Engineer: This site on a Pcc1-like subunit of the KEOPS complex, from unclassified Halobacteriales, mixes greasy side chains with charges and backbone groups. How does a nanobody cover the grease without stranding polar groups away from water?

The target is: MMILHKTRGDQHATERTFRVRTAIRVPRNDGSELLADATRRVETTEGVDSAEVVELHGVDPGLSATTVRLEIRVDAKLEVAVLERRLADAPGVETVGNVERE

The starting nanobody is: QVQLQESGGGSVQAGGSLTLSCAASGYTKNIVASGWFRQAPGKENEGVAAITYDTGKTTYADSVKGRFTISRDNAKDTVYLRMNSLKPEDTAIYYCASWILSAGVKLLGLYWGQGTQVTVSS

Structure prediction before any mutation:
């Protein structure tokens, strides 16, 4: 089936570094380090190799969760549009903006 | 380290008012938000109100909107909860909490005070 062969081969994809602005909702729990939890949600997104918080832009305290607005450096072998879509679908990610290659 | 100390709890009759205070001491420059939480006997911990330090934005539980007001005095590192029109169902231990950045702004945690009892009788 020709549709099954339209995916790009990952062996030849170029590693890229992106800067991403994102708001991530982290549910409240007793011992959670909130930025680590938010980072993990980005790092576990399919095709992401690594993620690191560069800057905290804000904290919106909620009564059952905390939303953190972050700038994150992301390494991935993905096109911008694919990365943006997958991050937007990640658990707790509320917004994804300004996805830029470095 | 940051220490949080609540005060202002006590007993009042329904319809009465109380103001709770939460004084922060220690390395308070890293506090980015604070809030009040409560736990009644046999119930789960419930968020009551929160305030964000950089914007002054506030959030309230539906059960307390219009009756409770959270505010902050930046000069005294103190957060207040003014509670008006108190009801018996407001009876609980009230905890102050603060969101605190540490370790070069790479760690964000939620830190708690010891609690203060509020009792509202019919």
């Amino acid at each position: 089936m020709m549709i099954l062969h339209k995916t790009r081969g990952d062996q030849h994809a170029t590693e890229r570094t992106f800067r991403v602005r994102t708001a991530i909702r982290v549910p409240r729990n007793d011992g959670s380090e909130l930025l680590a939890d938010a980072t993990r949600r980005v790092e576990t997104t399919e095709g992401v190799d690594s993620a690191e918080v560069v800057e905290l832009h804000g904290v919106d305290p909620g009564l059952s969760a905390t939303t953190v607005r972050l700038e994150i450096r992301v390494d991935a072998k993905l096109e911008v549009a694919v990365l943006e879509r997958r991050l937007a679908d990640a658990p707790g990610v509320e917004t994804v903006g300004n996805v830029e290659r470095e | 380290q940051v220490q949080l100390q609540e005060s202002g709890g006590g007993s009042v009759q329904a319809g009465g008012s109380l103001t709770l205070s939460c004084a922060a001491s220690g390395y308070t420059k890293n506090i980015v938000a604070s809030g009040w939480f409560r736990q009644a006997p046999g119930k789960e911990n419930e968020g009551v109100a929160a305030i964000t330090y950089d914007t002054g934005k506030t959030t309230y539980a539906d059960s307390v909107k219009g009756r409770f007001t959270i505010s902050r005095d930046n000069a005294k590192d103190t957060v207040y909860l003014r509670m008006n029109s108190l009801k018996p169902e407001d009876t609980a231990i009230y905890y102050c909490a603060s969101w605190i950045l540490s370790a070069g702004v790479k760690l964000l945690g939620l830190y708690w005070g010891q609690g203060t009892q509020v009792t509202v009788s019919s």

Analyst: That takes a fit of both shape and chemistry. Every structure and binding verdict here comes from computation, not measurement. Numbering is sequential along each chain, not by antibody convention, and each variant modifies the incumbent, the best design so far.

Engineer: Take Ala50→Pro/Thr55→Asn in the binder's CDR2. Ala50 rests on target Pro61, while Thr55 has no steady contact. Does this weaken or strengthen the association?

Analyst: It is predicted to strengthen it, and both changes carry forward. Pro50 covers target Pro61 and Gly62, and framework Trp112 gains target Arg28. Asn55 stays out of contact, so the ring's extra packing is the likelier cause, though neither change is isolated.

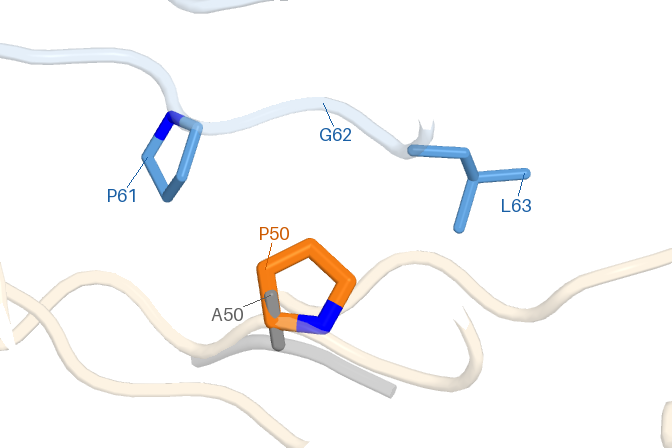
Ala50→Pro beside target Pro61, Gly62 and Leu63, with the old side chain gray, the new one orange and target residues blue. These views use one predicted model apiece and draw its polar contacts as dashes; the discussion ignores those that don't recur across predictions.

Engineer: Gly104 in CDR3 has no steady partner. Is Gly104→Asn an upgrade over the incumbent?

Analyst: No, a sideways move in the predictions, so it is not kept. The amide finds no partner either.

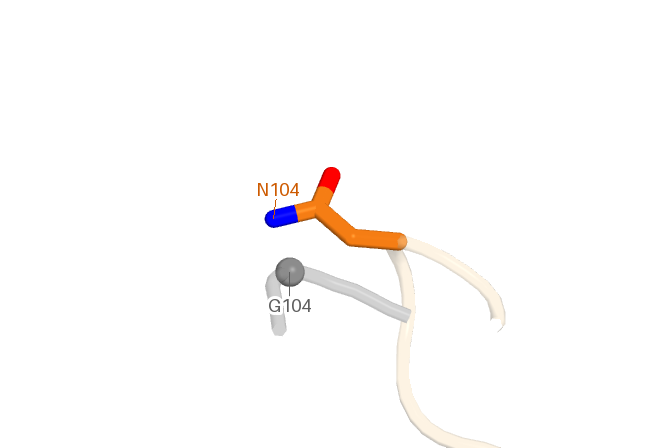
Gly104→Asn, with no target residue close enough to draw.

Engineer: CDR3's Leu108 packs against target Leu34, Leu35 and Val59, and its backbone hydrogen-bonds to Glu33 and Leu34. Would Leu108→His hold more firmly?

Analyst: No, far less firmly by prediction, and no reliable pose emerges. A polar, flat ring probably suits this greasy patch poorly.

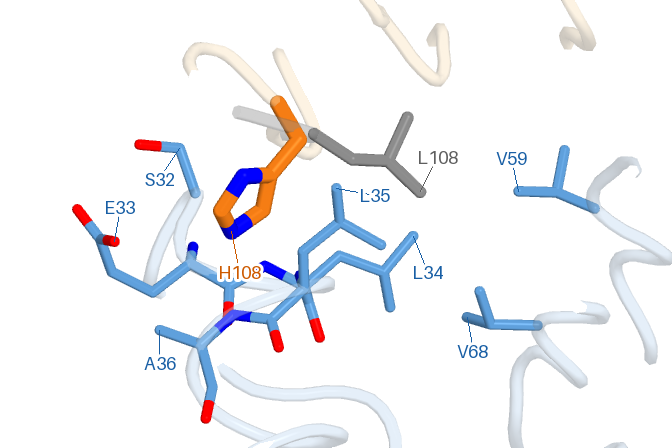
Leu108→His among target Glu33, Leu34, Leu35 and Val59.

Engineer: Ala33 in CDR1 touches target Pro61. Does Ala33→Ile weaken or strengthen the association?

Analyst: It weakens it greatly in the model, leaving the binder's placement uncertain. There may be room for a methyl beside that proline but not for a branched chain.

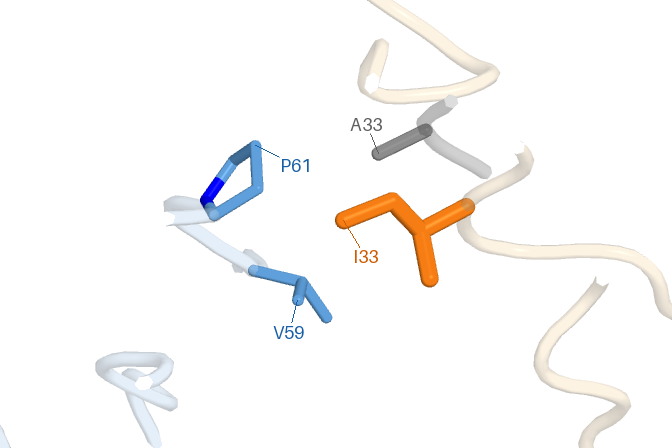
Ala33→Ile near target Val59 and Pro61.

Engineer: CDR3's Lys106 only grazes target Glu33 and Leu35. Is Lys106→Leu an upgrade?

Analyst: Yes, a predicted upgrade, and the new incumbent. Leu106 lies against Val53 on a target strand. It seemingly trades a flexible, little-used charge for hydrophobic contact.

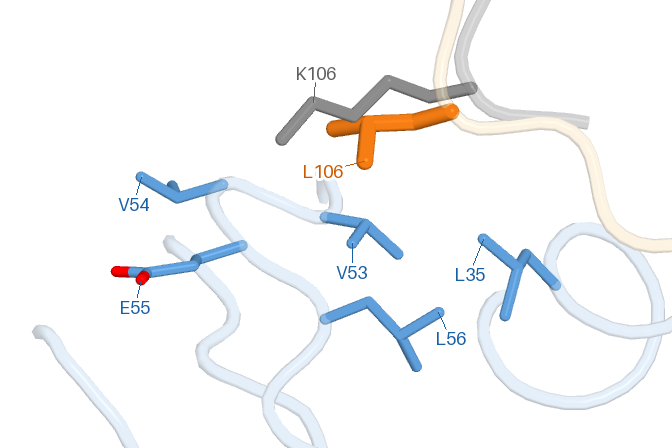
Lys106→Leu by target Leu35, Val53 and Leu56.

Engineer: Would Leu108→Phe, replacing the contact with target Leu34, Leu35 and Val59, hold more firmly?

Analyst: No, the computed hold is far looser. Phe108 reaches target Leu34, Leu56 and Val59, but loses Leu35 and both backbone hydrogen bonds. The binder's Val32, Asn45 and Leu107 also lose contacts. The ring apparently displaces the loop, so being greasy is not enough.

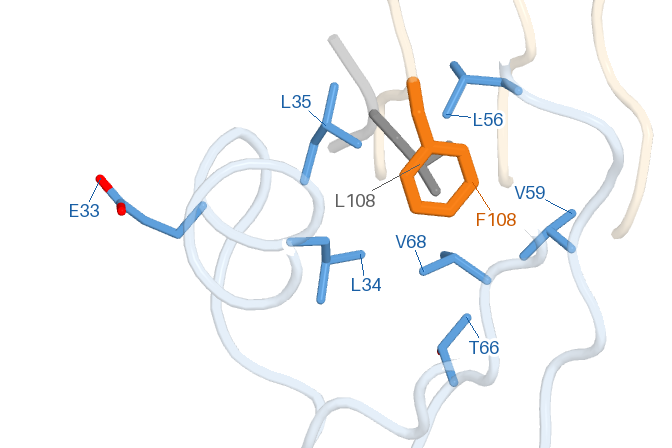
Leu108→Phe among target Leu34, Leu35, Leu56 and Val59.

Engineer: CDR3's Trp99 packs on target Pro61 and hydrogen-bonds to Thr66. Does Trp99→His weaken or strengthen the association?

Analyst: It weakens the predicted association. His99 keeps the Thr66 bond and touches target Arg28, Leu34 and Val59, and new contacts form elsewhere. But it leaves Pro61, while framework Asn45 and Trp112 let go of Arg28. Those losses may outweigh the gains.

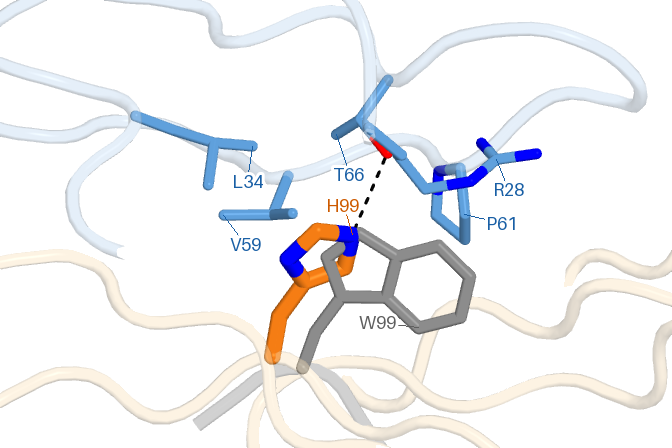
Trp99→His with target Arg28, Val59, Pro61 and Thr66.

Engineer: Binder Val32, Trp99 and Leu110 touch target Val59, Pro61 and Arg28 respectively. Is Val32→Phe/Trp99→Glu/Leu110→Tyr an upgrade?

Analyst: No, a steep predicted downgrade, with no dependable pose. Putting a charge where the indole sat could be costly, but either new ring might also crowd the interface.

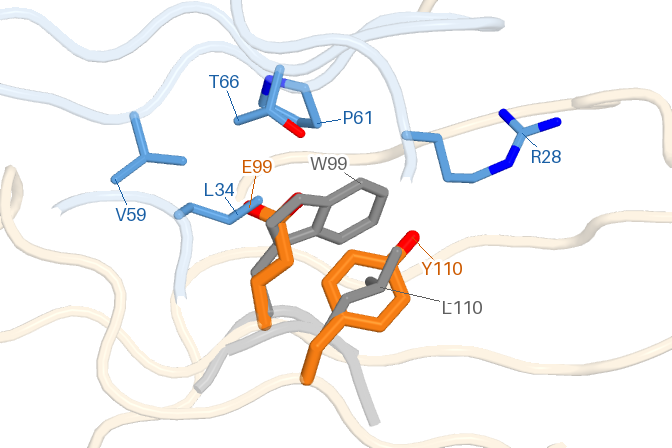
Trp99→Glu/Leu110→Tyr laid onto the earlier pose, near target Arg28, Pro61 and Thr66.

Engineer: Would Ala33→Val/Leu108→Trp hold more firmly? The old residues meet target Pro61 and the Leu34 patch.

Analyst: No, much less firmly in the model, which cannot settle on a pose. Both changes add bulk where larger residues have already fared badly, so either could be responsible.

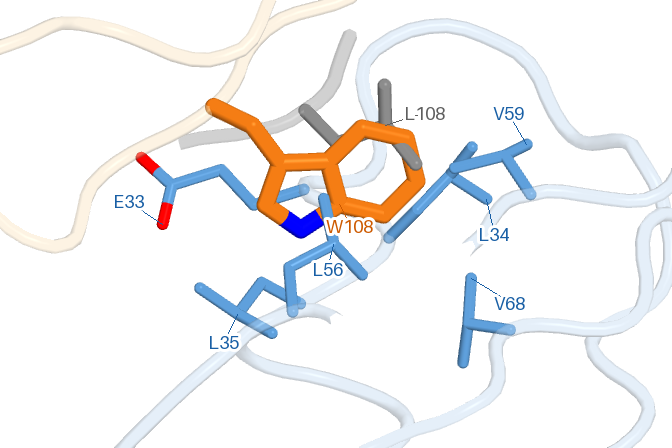
Leu108→Trp among target Leu34, Leu35, Leu56 and Val59.

Engineer: Trp99→Ser/Leu108→His alters the residues covering target Pro61 and Leu34. Weaker or stronger?

Analyst: Far weaker, by prediction, with no trustworthy placement. His108 did that alone earlier, so this says little about Ser99.

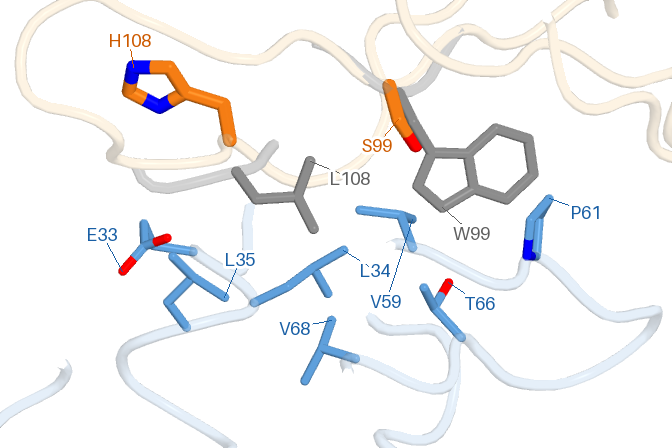
Trp99→Ser/Leu108→His laid onto the earlier pose, near target Leu34, Pro61 and Thr66.

Engineer: CDR2's Thr59 touches target Leu63, CDR3's Leu101 touches Leu56, and Leu108 sits on the Leu34 patch. Is Thr59→Ile/Leu101→Val/Leu108→Ile an upgrade?

Analyst: No, a computed downgrade. Ile59 and Val101 keep their partners, and Ile108 reaches target Leu56 and Val68, but loses Leu35 and both backbone hydrogen bonds. Branching next to the backbone may disturb that pairing, although the change is not isolated.

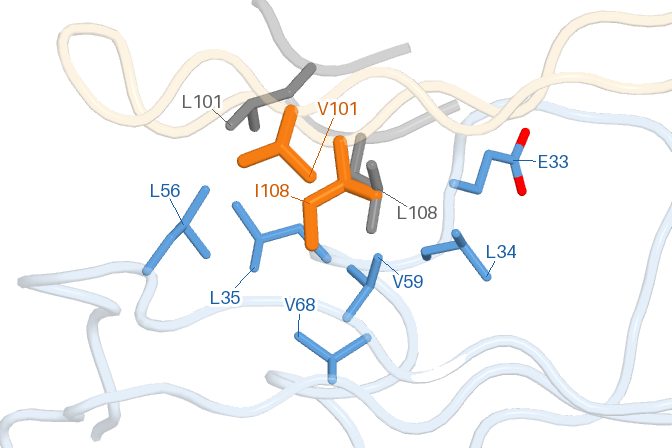
Leu101→Val/Leu108→Ile near target Leu34, Leu56, Val59 and Val68.

Engineer: Binder Pro50 and Thr52 both meet target Pro61, and Leu108 pairs with Leu34. Would Pro50→Arg/Thr52→Ile/Leu108→Pro hold more firmly?

Analyst: No, the predicted hold is far poorer and the pose unresolved. Proline has no backbone NH to donate, and arginine may crowd the target loop, but their effects cannot be separated.

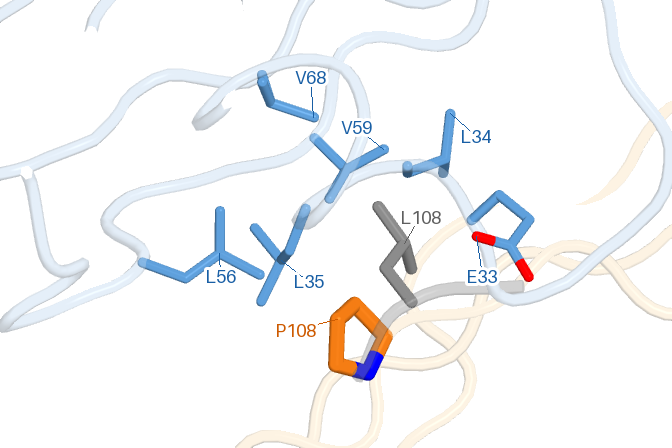
Leu108→Pro beside target Glu33, Leu34 and Leu35.

Engineer: Binder Thr52 rests on target Pro61, Gly109 has no steady contact, and Leu110 lies against target Arg28. Does Thr52→Asn/Gly109→Tyr/Leu110→Met weaken or strengthen the association?

Analyst: It strengthens it in the predictions, and all three join the incumbent. Asn52 keeps Pro61 and hydrogen-bonds to target Asp60 and the Val59 backbone. Tyr109 covers target Ser32 and Glu33, while Met110 retains Arg28. The new hydrogen bonds and added packing could both contribute.

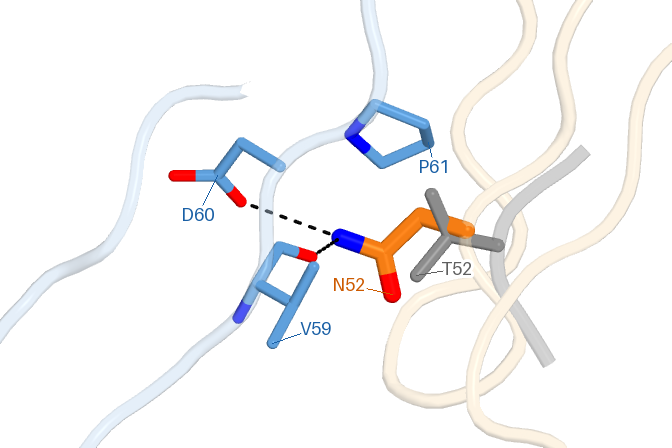
Thr52→Asn beside target Val59, Asp60 and Pro61.

Engineer: CDR3's Val105 makes no lasting contact. Is Val105→Gly an upgrade?

Analyst: No, it is modelled as a sideways move and is dropped. Gly105 just brushes target Leu56, and binder Tyr109 slips off Ser32, apparently at little cost.

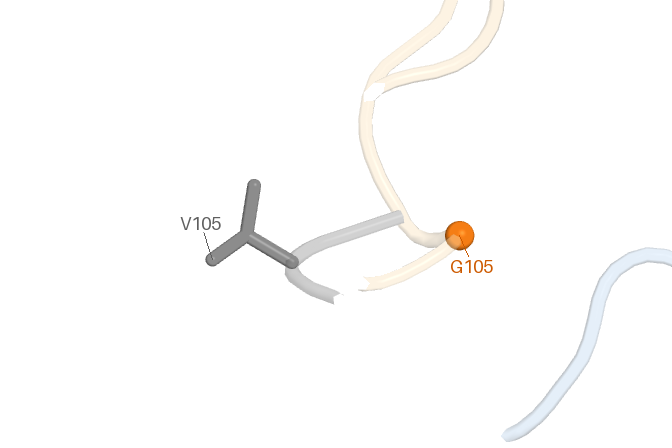
Val105→Gly, with the old binder laid onto the new pose and no target residue close enough to draw.

Engineer: Binder Thr59 touches target Leu63, and Tyr109 covers Ser32 and Glu33. Would Thr59→Ser/Tyr109→Val hold more firmly?

Analyst: No, about as firmly, by prediction, so the incumbent stays. Ser59 loses Leu63 and Val109 keeps only Glu33. That suggests neither the Leu63 contact nor the aromatic ring is essential.

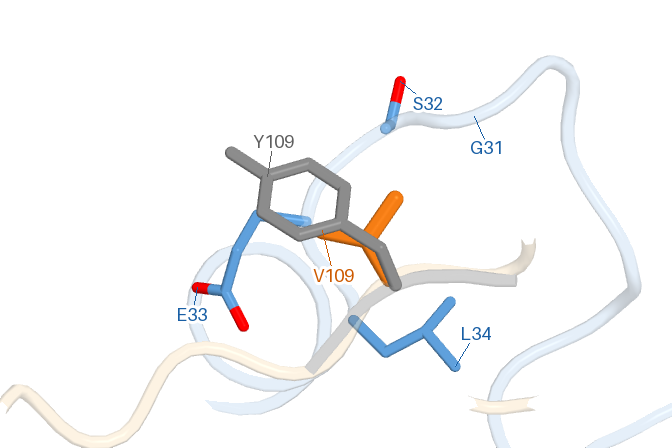
Tyr109→Val near target Ser32, Glu33 and Leu34.

Engineer: Binder Pro50 now spans target Pro61, Gly62 and Leu63, and Asn52 bonds to Val59 and Asp60. Does Pro50→Ser/Asn52→Leu weaken or strengthen the association?

Analyst: The model has it weakening sharply. Both still touch Pro61, and Ser50 bonds to its backbone, but the wider packing and both asparagine hydrogen bonds vanish. Binder Val32 also loses target Val59. Leucine cannot satisfy those polar groups, which probably explains part of the drop.

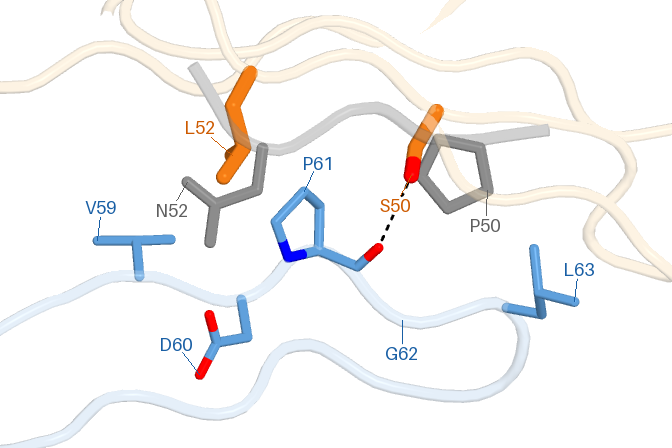
Pro50→Ser/Asn52→Leu along target Val59, Asp60, Pro61, Gly62 and Leu63.

Engineer: CDR2's Lys57 has no steady partner. Is Lys57→Gly an upgrade?

Analyst: No, a predicted sideways move, not adopted. Gly57 also stays clear of the target, so this charge seems dispensable.

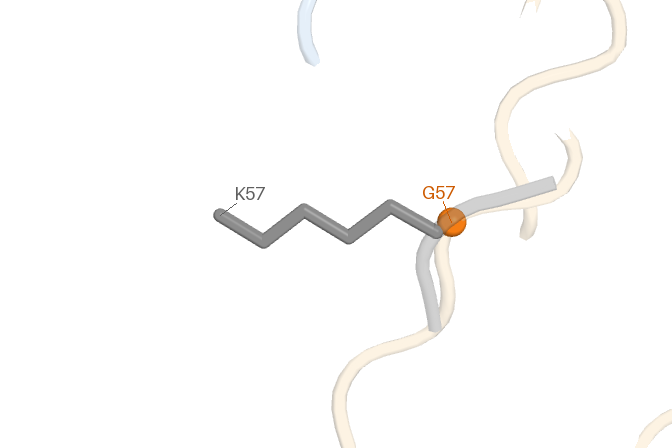
Lys57→Gly, with no target residue close enough to draw.

Engineer: Binder Gly104 still lacks a partner. Would Gly104→Asn hold more firmly in this incumbent?

Analyst: No, the computed hold is much the same, and glycine stays. Asn104 again makes no steady contact.

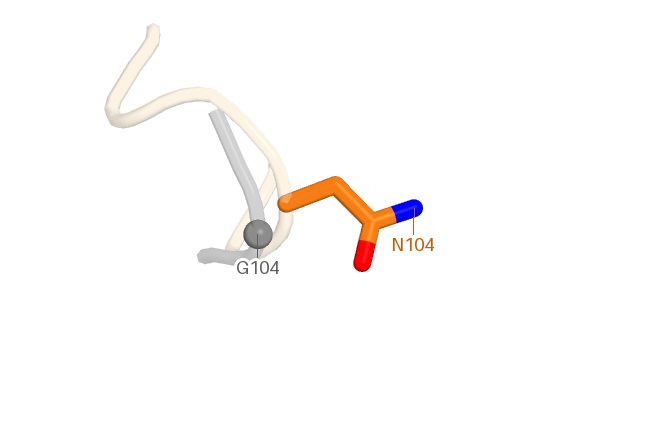
Gly104→Asn, with no target residue near enough to show.

Engineer: Binder Leu101 packs against target Leu56. Does Leu101→Val alone weaken or strengthen the association?

Analyst: Neither, in the predictions, so leucine stays. Val101 still reaches Leu56, and binder Leu106 picks up target Glu55. This suggests that the earlier downgrade involving Val101 came from its companion changes.

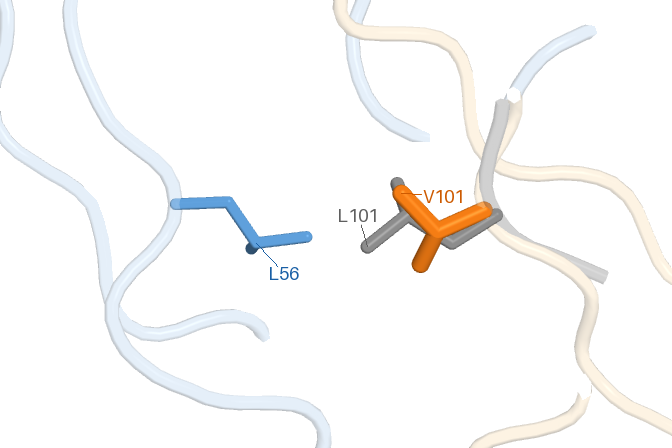
Leu101→Val beside target Leu56.

Engineer: Which design comes out best overall?

Analyst: The one carrying Ala50→Pro/Thr52→Asn/Thr55→Asn/Lys106→Leu/Gly109→Tyr/Leu110→Met. It is predicted to bind far better than the start, with a confidently modelled interface.

Its sequence is: QVQLQESGGGSVQAGGSLTLSCAASGYTKNIVASGWFRQAPGKENEGVAPINYDNGKTTYADSVKGRFTISRDNAKDTVYLRMNSLKPEDTAIYYCASWILSAGVLLLYMYWGQGTQVTVSS

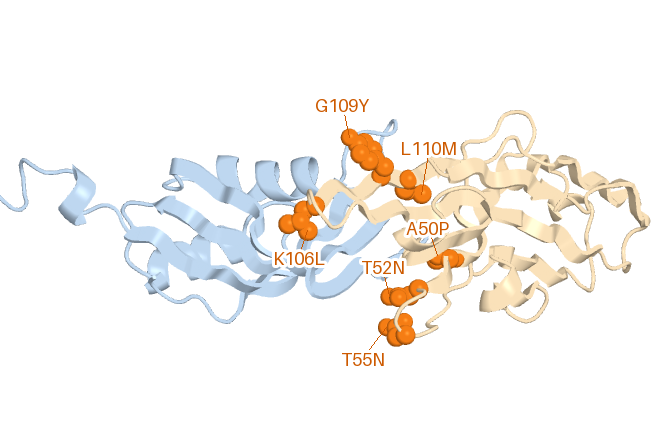
The whole final complex, with the target pale blue, the binder pale orange and side chains that differ from the start as orange spheres.

Engineer: So what does this target want from a binder?

Analyst: The predictions favor leucine at binder position 108, packed on target Leu34, Leu35 and Val59, with its backbone bonded to Glu33 and Leu34. Every variant replacing it falls behind. Around target Pro61, they favor a small Ala33, a compact Pro50, a broad Trp99 that also bonds to Thr66, and an Asn52 that satisfies Asp60 and the Val59 backbone, though the changes at 50 and 52 are never isolated.

Target Arg28 is held by binder Phe37, Asn45, Met110 and Trp112. Leucine is favored over lysine at binder position 106, although its Val53 contact is not steady in the final model. Binder positions 57, 59, 101, 104, 105 and 109 look more forgiving. The predictions argue against bulk at 33, rings at 108, shrinking Trp99, and extra packing bought by giving up hydrogen bonds.